Designing an antibody against a PEGA domain-containing protein

The target is a PEGA domain-containing protein from unclassified Caudoviricetes, possibly one domain of it: MLLQILPNPGGDPETFDLTFNVTDADGAVEGASVTVDNKTCTTGSAGCCTIKGVAKGEQTVVVSKTGYNDYSSSITVSANDTVSVVLTKG

The starting antibody, heavy chain then light chain, with residues numbered straight along each chain: VH: QVQLQESGPGLVKPSETLSLTCTVSGGSISSGGYHWGWIRQPPGKGLEWIGSINTGGSTDYNPSLKSRVTISVDTSKNQFSLKMNSMTAADTAVYYCARLQRVIVLSPGSGSSFAAFYWGQGTLVTVSS VL: QSALTQPPSVSGAPGQRVAISCTGSSANIGAGYNVHWYQQLPRTAPKLLIYGNTVRASGVPDRFSGSQSGTSASLVITGLQPEDEADYFCQSEDLSLRALVFGTGTKVTVL

The predicted pose of the binder on its target:
Amino acid sequence: MLLQILPNPGGDPETFDLTFNVTDADGAVEGASVTVDNKTCTTGSAGCCTIKGVAKGEQTVVVSKTGYNDYSSSITVSANDTVSVVLTKG
Amino acid sequence: QVQLQESGPGLVKPSETLSLTCTVSGGSISSGGYHWGWIRQPPGKGLEWIGSINTGGSTDYNPSLKSRVTISVDTSKNQFSLKMNSMTAADTAVYYCARLQRVIVLSPGSGSSFAAFYWGQGTLVTVSS
Amino acid sequence: QSALTQPPSVSGAPGQRVAISCTGSSANIGAGYNVHWYQQLPRTAPKLLIYGNTVRASGVPDRFSGSQSGTSASLVITGLQPEDEADYFCQSEDLSLRALVFGTGTKVTVL
Repeated sequence: MLLQILPNPGGDPETFDLTFNVTDADGAVEGASVTVDNKTCTTGSAGCCTIKGVAKGEQTVVVSKTGYNDYSSSITVSANDTVSVVLTKG
Repeated sequence: QVQLQESGPGLVKPSETLSLTCTVSGGSISSGGYHWGWIRQPPGKGLEWIGSINTGGSTDYNPSLKSRVTISVDTSKNQFSLKMNSMTAADTAVYYCARLQRVIVLSPGSGSSFAAFYWGQGTLVTVSS
Repeated sequence: QSALTQPPSVSGAPGQRVAISCTGSSANIGAGYNVHWYQQLPRTAPKLLIYGNTVRASGVPDRFSGSQSGTSASLVITGLQPEDEADYFCQSEDLSLRALVFGTGTKVTVL
């Protein structure tokens, strides 16, 4: 009887869901566009949004909104994660 | 609202193994993408991170304690646990469980670090003959 | 030696300003790891006060503020109140220790 847990022949297909909480010094930031792995979500009134299906590995997080500095950061994606992002105004 | 509660023995003999459990309520340990950690505080002293486990089951331990520590998750009971072998008097402390969350600051020279957003109330563990 | 050093105590009269330093190094704050602050009231668990260098946690009054510069961070309490009497800890990560690290702690006394 063979064990039927097989690796994906095309590489590592693992993906994970990332939830972002975006804030600045004044609190939650609504309407921020969060981009990871060429996928985007927009934060709601609580400053949160979720990107599903992010590939495992090193990923770049970009958060943009008018009036804020456009910086990016790297994260290592290895499981579902909730990430608190702090922005500074431009 | 998420709540964390430590349980386990308050007294451990030298050389024995400490076993603590943290019960999570008001939320699922397997959802939301959080990290679940243990932090201790000797009486009247500061805080020391012991280790943590993520939703995928990967652990990260303080290298100073790594040889004696195991953290695990039981998703069916909504709990995570700490085992620490070879206890000594120096391990007497209040032990806290916590929910950790990654924080990224988007600014020049920025990086990340984990913060403990929720804490249990703590449980005193005394190591004594 | 501790990776993050704080003064053991600071004190002030009600209404005054106190500042708590958190002195790190190039292995932690200076490597870009951001700083979090916790308040620990007597005989209670720590509670997150400031995260990401500057952001107040939910319910934290605006008389608390945080900053970071170089290898150090600071927590400032303006309009000091009797209920602010507590222990305060900074926290970051350390590249050399490969660990989350807490500061040595500061007791704030309200005179």

Structures and outcomes here are all computed, not measured: each effect on binding is a prediction, judged from how a structure prediction model scored the interface.

Round 1 took the starting antibody as the reference and made heavy N54I/R102S. The pair was flagged as probably looser than the reference, a prediction that left the reference unchanged. N54, in CDR-H2, had only grazed the target's S78 and A79; as isoleucine it rested against A79 and D81. R102, in CDR-H3, had formed a salt bridge with the target's D81, lain against V83, and shared a backbone-to-backbone hydrogen bond with S84. As serine it kept only the backbone bond. A likely reason is the lost charge pairing, since serine is neutral and cannot replace arginine opposite an aspartate. The two substitutions were not tested apart, so the share of each is unknown.

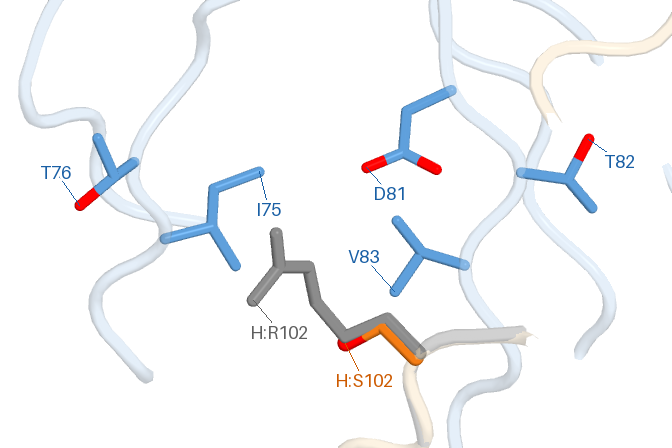
Close-up of heavy R102S, with the old side chain gray, the new one orange, and the target's I75, T76, D81, T82 and V83 blue. Dashes in these pictures mark polar contacts in a single prediction; the description keeps to bonds found in a majority of the models.

Round 2 made light G52L. The computed result was much weaker binding to the target, and the substitution was dropped. G52 sits in CDR-L2, where it came only lightly against the target's V86. The model could not place the leucine with any confidence, so there are no new contacts to read. Glycine has no side chain, and the bulk of leucine may simply have had no room there, although leucine and V86 are both hydrophobic.

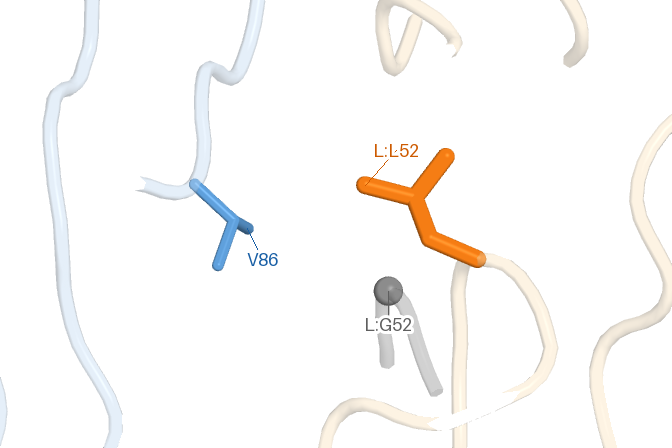
Close-up of light G52L, with the target's V86.

Round 3 made heavy G56E/light V55I. Following these substitutions, the complex with the target was predicted to be less stable, so the reference stood. G56, in CDR-H2, had lightly touched the target's A79, and the glutamate settled against it. V55, in CDR-L2, had rested on V86; the isoleucine kept that contact and added D24. The backbone of heavy G32 also gained a hydrogen bond with the backbone of T82. On paper the interface had grown, so the contacts do not explain the loss. The round is a reminder that a longer list of contacts is not the same as better predicted binding.

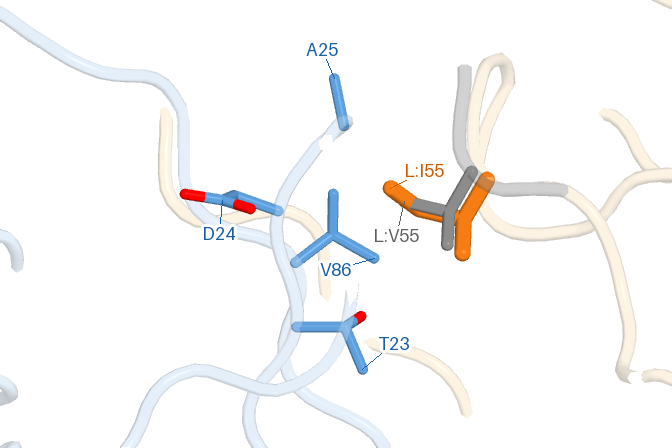
Close-up of light V55I, with the target's T23, D24, A25 and V86.

Round 4 made heavy Y34M/I104Y. Once both were in place, the interaction with the target was predicted to be badly undermined, and neither was kept. Y34, in CDR-H1, had lain against the target's T82. I104, in CDR-H3, had sat against I75 and V83 while its backbone bonded to the backbones of S84 and V86. Neither new side chain could be placed reliably. Tyrosine is larger than isoleucine and carries a polar hydroxyl, which may suit a greasy contact poorly, but the pair was tested only together.

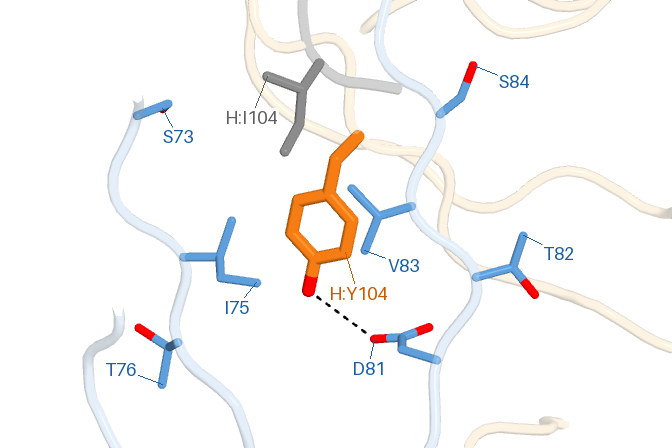
Close-up of heavy I104Y, with the target's S73, I75, T76, D81, T82, V83 and S84.

Round 5 made heavy H35Y. It was flagged as probably indistinguishable from the reference, again a prediction, and it was not carried forward. H35 belongs to CDR-H1 and only brushed the target's D81. The tyrosine did the same. With so little contact before or after, a neutral forecast is unsurprising.

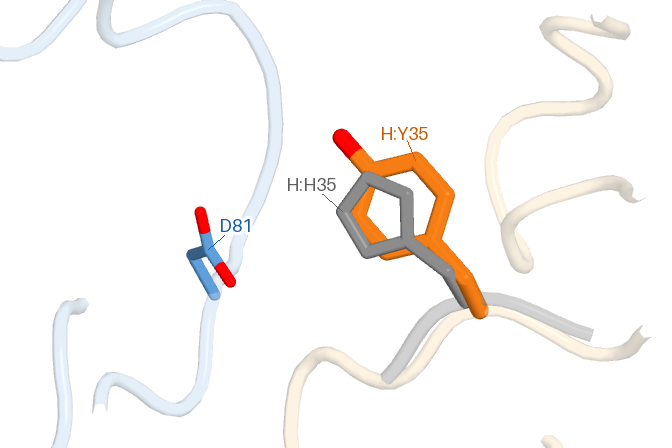
Close-up of heavy H35Y, with the target's D81.

Round 6 returned to CDR-L2 with light G52D. The computed result was much weaker binding to the target, and the reference kept its glycine. As before, G52 had made only slight contact with the target's V86, and the replacement had no trustworthy placement. Aspartate is charged where leucine was greasy, yet both fared very badly. What they share is a side chain where glycine has none, so lack of space is the simplest inference.

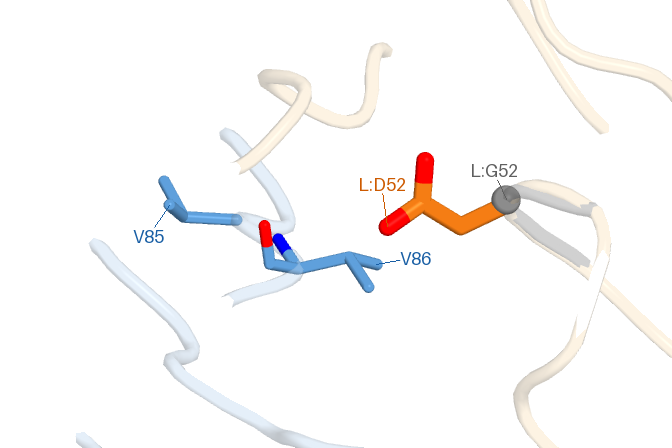
Close-up of light G52D, the variant laid onto the earlier design's pose, with the target's V85 and V86.

Round 7 made light V55Q. Following this substitution, the complex with the target was predicted to be equally stable, and the reference was left alone. The valine had rested on the target's V86. The glutamine held that contact, reached T23 and D24 as well, and its side chain formed a hydrogen bond to the backbone of D24. Heavy I104 also gained contact with V61 and V85. Perhaps the polar gains were offset by the cost of placing a polar group beside a hydrophobic V86.

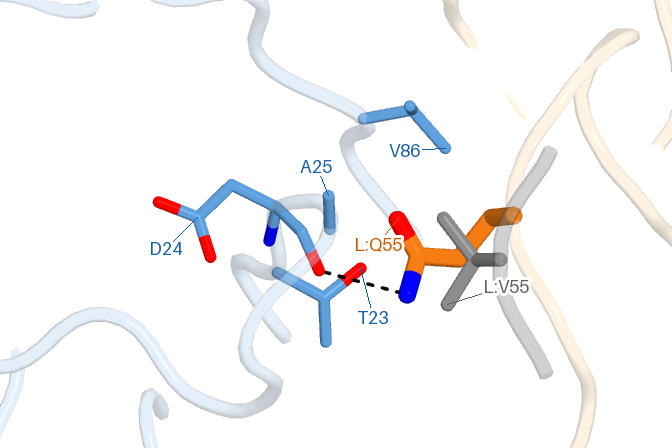
Close-up of light V55Q, with the target's T23, D24, A25 and V86.

Round 8 made heavy V103N. With it in place, the interaction with the target was predicted to be severely undermined, so V103 stayed. This CDR-H3 residue had made only faint contact with the target's S84 and V86, but its neighbors, R102 and I104, both bonded to the target through their backbones. The asparagine had no confident placement. Replacing a hydrophobic side chain with a polar one may have disturbed the loop, though the contacts cannot show this.

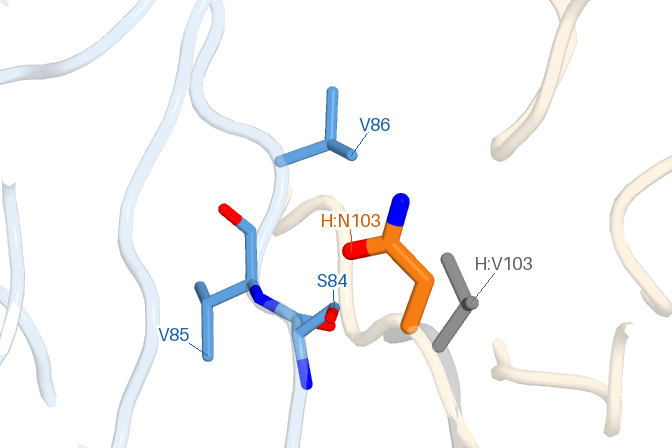
Close-up of heavy V103N, the variant laid onto the earlier design's pose, with the target's S84, V85 and V86.

Round 9 made heavy S107N. It was flagged as probably looser than the reference, by prediction, and was not adopted. S107, also in CDR-H3, skimmed the target's Y71 and T88, and the asparagine did no more. The visible change was next door, where heavy P108 lost its contact with Y71. Asparagine is larger than serine, and the extra bulk may have shifted the neighboring residue.

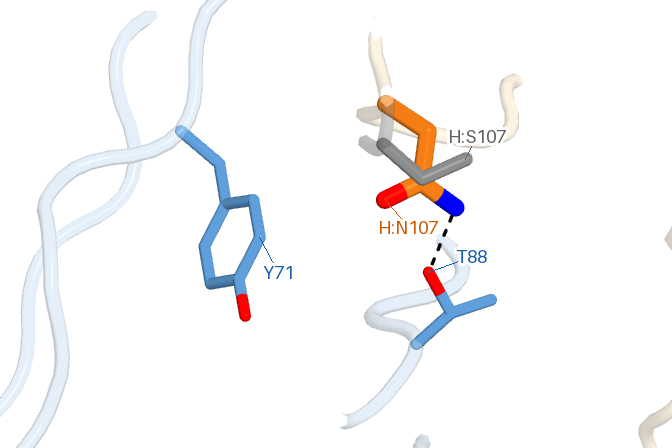
Close-up of heavy S107N, with the target's Y71 and T88.

Round 10 made heavy G33R/I104Q. The computed result was much weaker binding to the target, and both residues reverted. G33, in CDR-H1, had exchanged a backbone-to-backbone hydrogen bond with the target's T82, while I104 had its hydrophobic contacts with I75 and V83 and its backbone bonds to S84 and V86. Neither replacement could be placed with confidence. Arginine is far bulkier than glycine, and glutamine is polar where isoleucine was greasy. Either could have done the damage, and the round does not separate them.

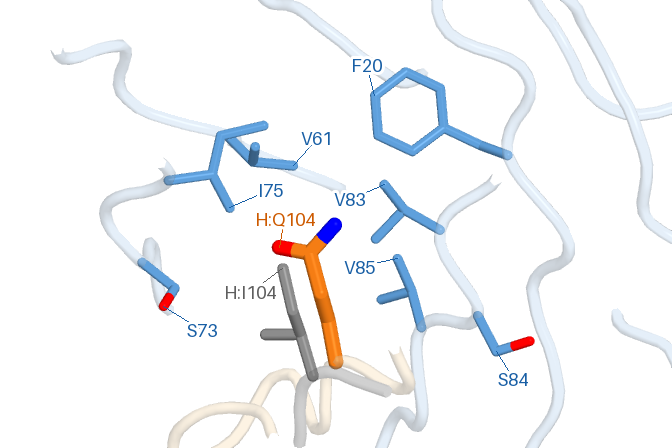
Close-up of heavy I104Q, the variant laid onto the earlier design's pose, with the target's F20, V61, S73, I75, V83, S84 and V85.

Round 11 made heavy L106M. Following this substitution, the complex with the target was predicted to be more stable, and the variant became the new reference. L106, in CDR-H3, had reached the target's V63, Y71, S72, S73, V85 and L87, with a backbone-to-backbone bond to V86. The methionine kept that bond and most of those contacts, giving up S73 and gaining V62. Its unbranched, flexible side chain is still hydrophobic, which may have let it fit this largely greasy surface a little better.

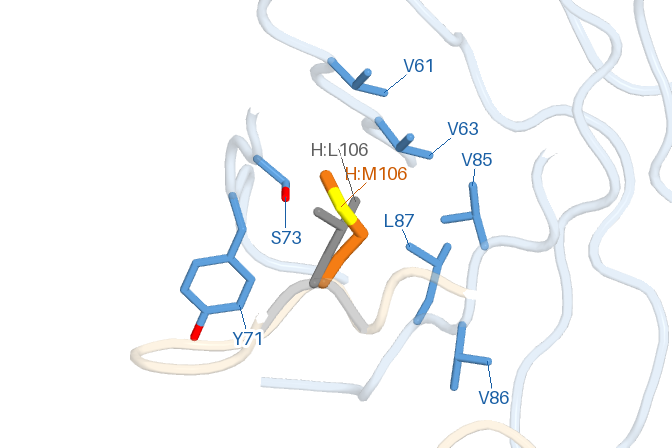
Close-up of heavy L106M, with the target's V61, V63, Y71, S73, V85, V86 and L87.

Round 12 made heavy M106P at the same position. Once it was made, the interaction with the target was predicted to be severely undermined, and the methionine stayed. The proline still met Y71, V85 and L87, but contact with V62, V63 and S72 was gone, and so was the backbone bond to V86. Heavy V103 gained a contact with S84, which evidently did not compensate. Proline is shorter than methionine and its ring restricts the backbone, a plausible reason for both losses.

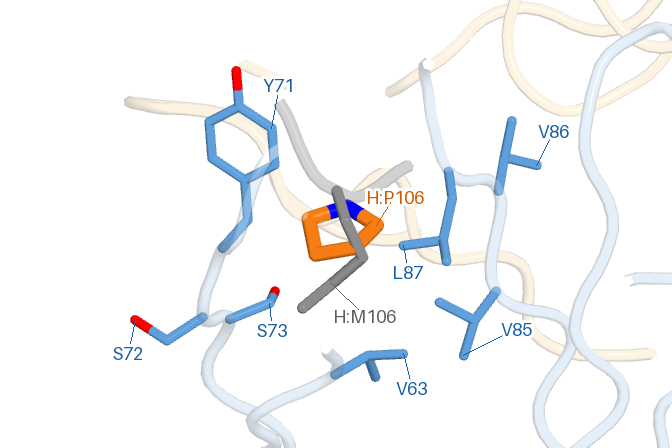
Close-up of heavy M106P, with the target's V63, Y71, S72, S73, V85, V86 and L87.

Round 13 made heavy V103H/I104L. The pair was flagged as probably much looser than the reference, a prediction that sent both back. V103 had only light contact with the target's S84 and V86; I104 had its hydrophobic contacts and two backbone bonds. Neither new residue was placed reliably. Leucine is as greasy as isoleucine, so the polar histidine may have mattered more, but the contacts cannot settle it.

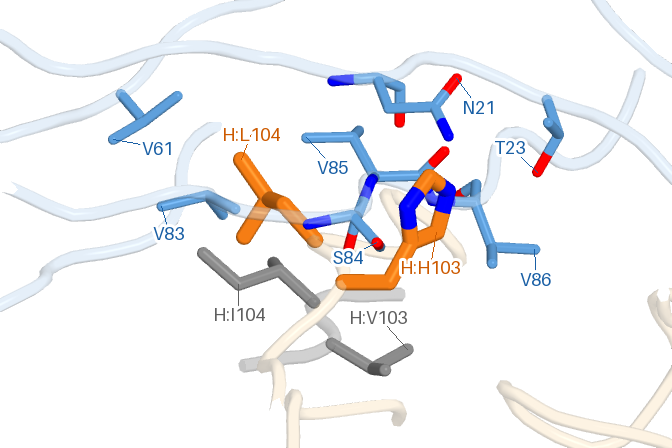
Close-up of heavy I104L/V103H, the variant laid onto the earlier design's pose, with the target's N21, T23, V61, V83, S84, V85 and V86.

Round 14 made light T54I/L100A. The computed result was tighter binding to the target, and both substitutions entered the reference. T54, in CDR-L2, had just touched the target's V86; the isoleucine lay against both A25 and V86. L100, in CDR-L3, had no steady contact, and neither did the alanine. Elsewhere, light V55 gained T23, while heavy I104 gained V61 and V85 but lost I75. Swapping a polar threonine for a hydrophobic isoleucine beside A25 and V86 is a reasonable explanation, though L100A was never tested alone.

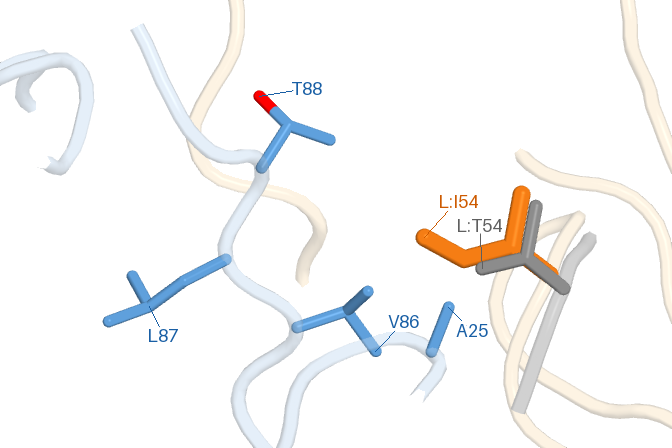
Close-up of light T54I, with the target's A25, V86, L87 and T88.

Round 15 made heavy S30D. Following this substitution, the complex with the target was predicted to be equally stable, and the reference did not change. S30 is in CDR-H1 but had no steady contact with the target, and the aspartate had none either. A charge added away from the contacts would be expected to do little.

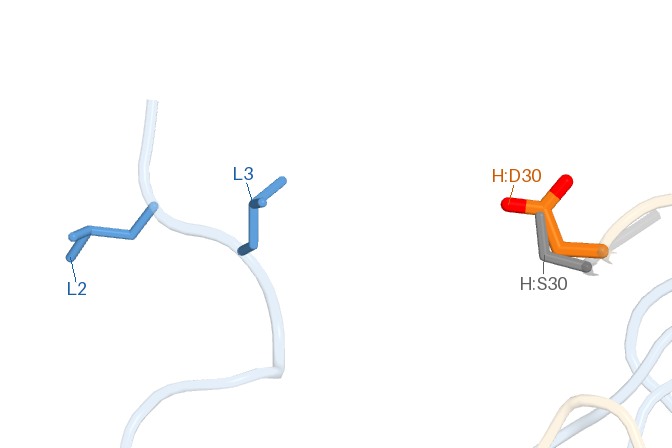
Close-up of heavy S30D, with the target's L2 and L3.

Round 16 made heavy Y34R/light V55A. With both in place, the interaction with the target was predicted to be undermined, and both were discarded. Y34 had lain against T82, whereas the arginine only grazed N80. V55 had touched T23 and V86, and the smaller alanine kept only V86. Heavy H35 and Q101 gained hydrogen bonds, to D81 and S84, and Q101 also met T82, but V105 lost V86 and M106 lost Y71 and S72. The lost hydrophobic contact probably outweighed the new polar bonds, and the blame cannot be divided between the two.

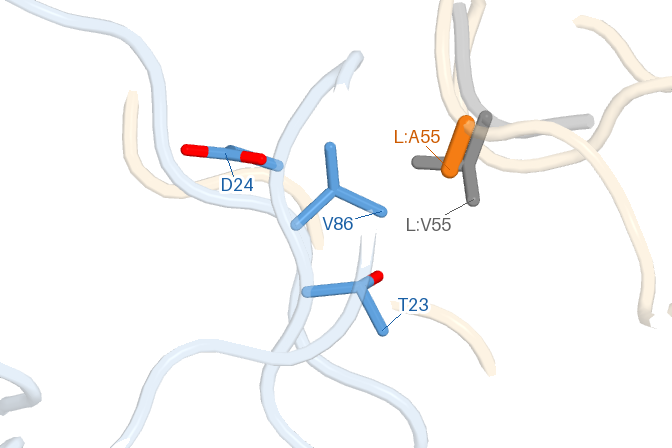
Close-up of light V55A, with the target's T23, D24 and V86.

Round 17 made heavy H35Y/L100S. The pair was flagged as probably tighter than the reference, and on that prediction it was carried forward. H35 had only brushed D81; the tyrosine now lay against it and formed a hydrogen bond. L100, in CDR-H3, had no steady contact before or after. Q101 gained a hydrogen bond to S84, while heavy T55 lost one to the backbone of N80 and light Y51 lost one to T23. Tyrosine can pair a polar hydroxyl with the aspartate, which may have helped. H35Y alone had looked neutral in an earlier reference, however, so the credit remains open.

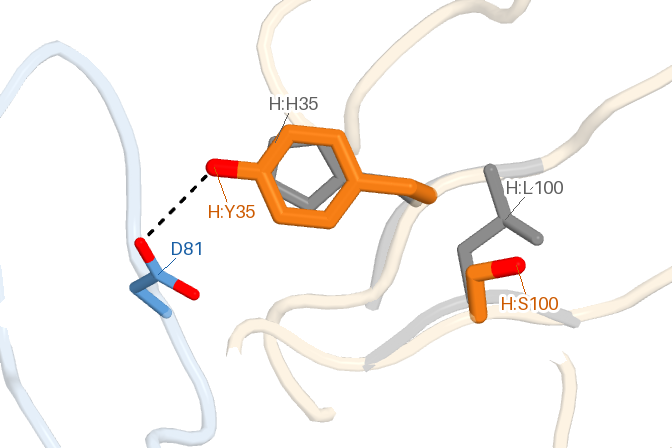
Close-up of heavy H35Y/L100S, with the target's D81.

That last variant was the best design overall. It combined heavy H35Y, L100S and L106M with light T54I and L100A, and was predicted to bind far more tightly than the starting antibody. Its sequence: VH: QVQLQESGPGLVKPSETLSLTCTVSGGSISSGGYYWGWIRQPPGKGLEWIGSINTGGSTDYNPSLKSRVTISVDTSKNQFSLKMNSMTAADTAVYYCARSQRVIVMSPGSGSSFAAFYWGQGTLVTVSS VL: QSALTQPPSVSGAPGQRVAISCTGSSANIGAGYNVHWYQQLPRTAPKLLIYGNIVRASGVPDRFSGSQSGTSASLVITGLQPEDEADYFCQSEDLSLRAAVFGTGTKVTVL

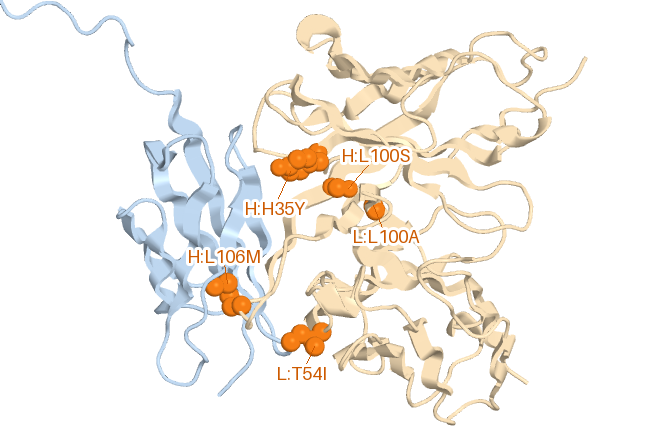
The whole final complex, with the target pale blue, the binder pale orange, and the side chains that differ from the start shown as orange spheres.

What the predictions favor is a heavy-chain CDR-H3 lying along the target's V83 to L87 strand. There, R102, I104 and M106 bond backbone to backbone with S84 and V86, while their side chains do different jobs. Position 102 seems to want a positive charge for D81, though its loss was tested only alongside N54I. Position 104 appears to want isoleucine among the target's valines: tyrosine, glutamine and leucine all accompanied large predicted losses, but always with a partner. Position 106 wants a long, flexible hydrophobic side chain, with methionine forecast above leucine and proline to be avoided. V103 is best left alone, since asparagine by itself was predicted to be very harmful, and asparagine at S107 was also unfavorable.

In CDR-H1, the backbones of G32 and G33 bond to T82, and Y34 covers that residue; changes at 33 and 34 coincided with losses, but never in isolation. Tyrosine at 35 can engage D81, with its benefit still uncertain. In CDR-L2, the predictions favor glycine at 52, where both side chains tried were very costly, and probably a hydrophobic residue at 54 to meet A25 and V86. Position 55 tolerated glutamine, while isoleucine and alanine were seen only in losing pairs. The broader lesson is to match greasy with greasy and charge with opposite charge, to protect the backbone bonds, and not to count new contacts as gains in themselves.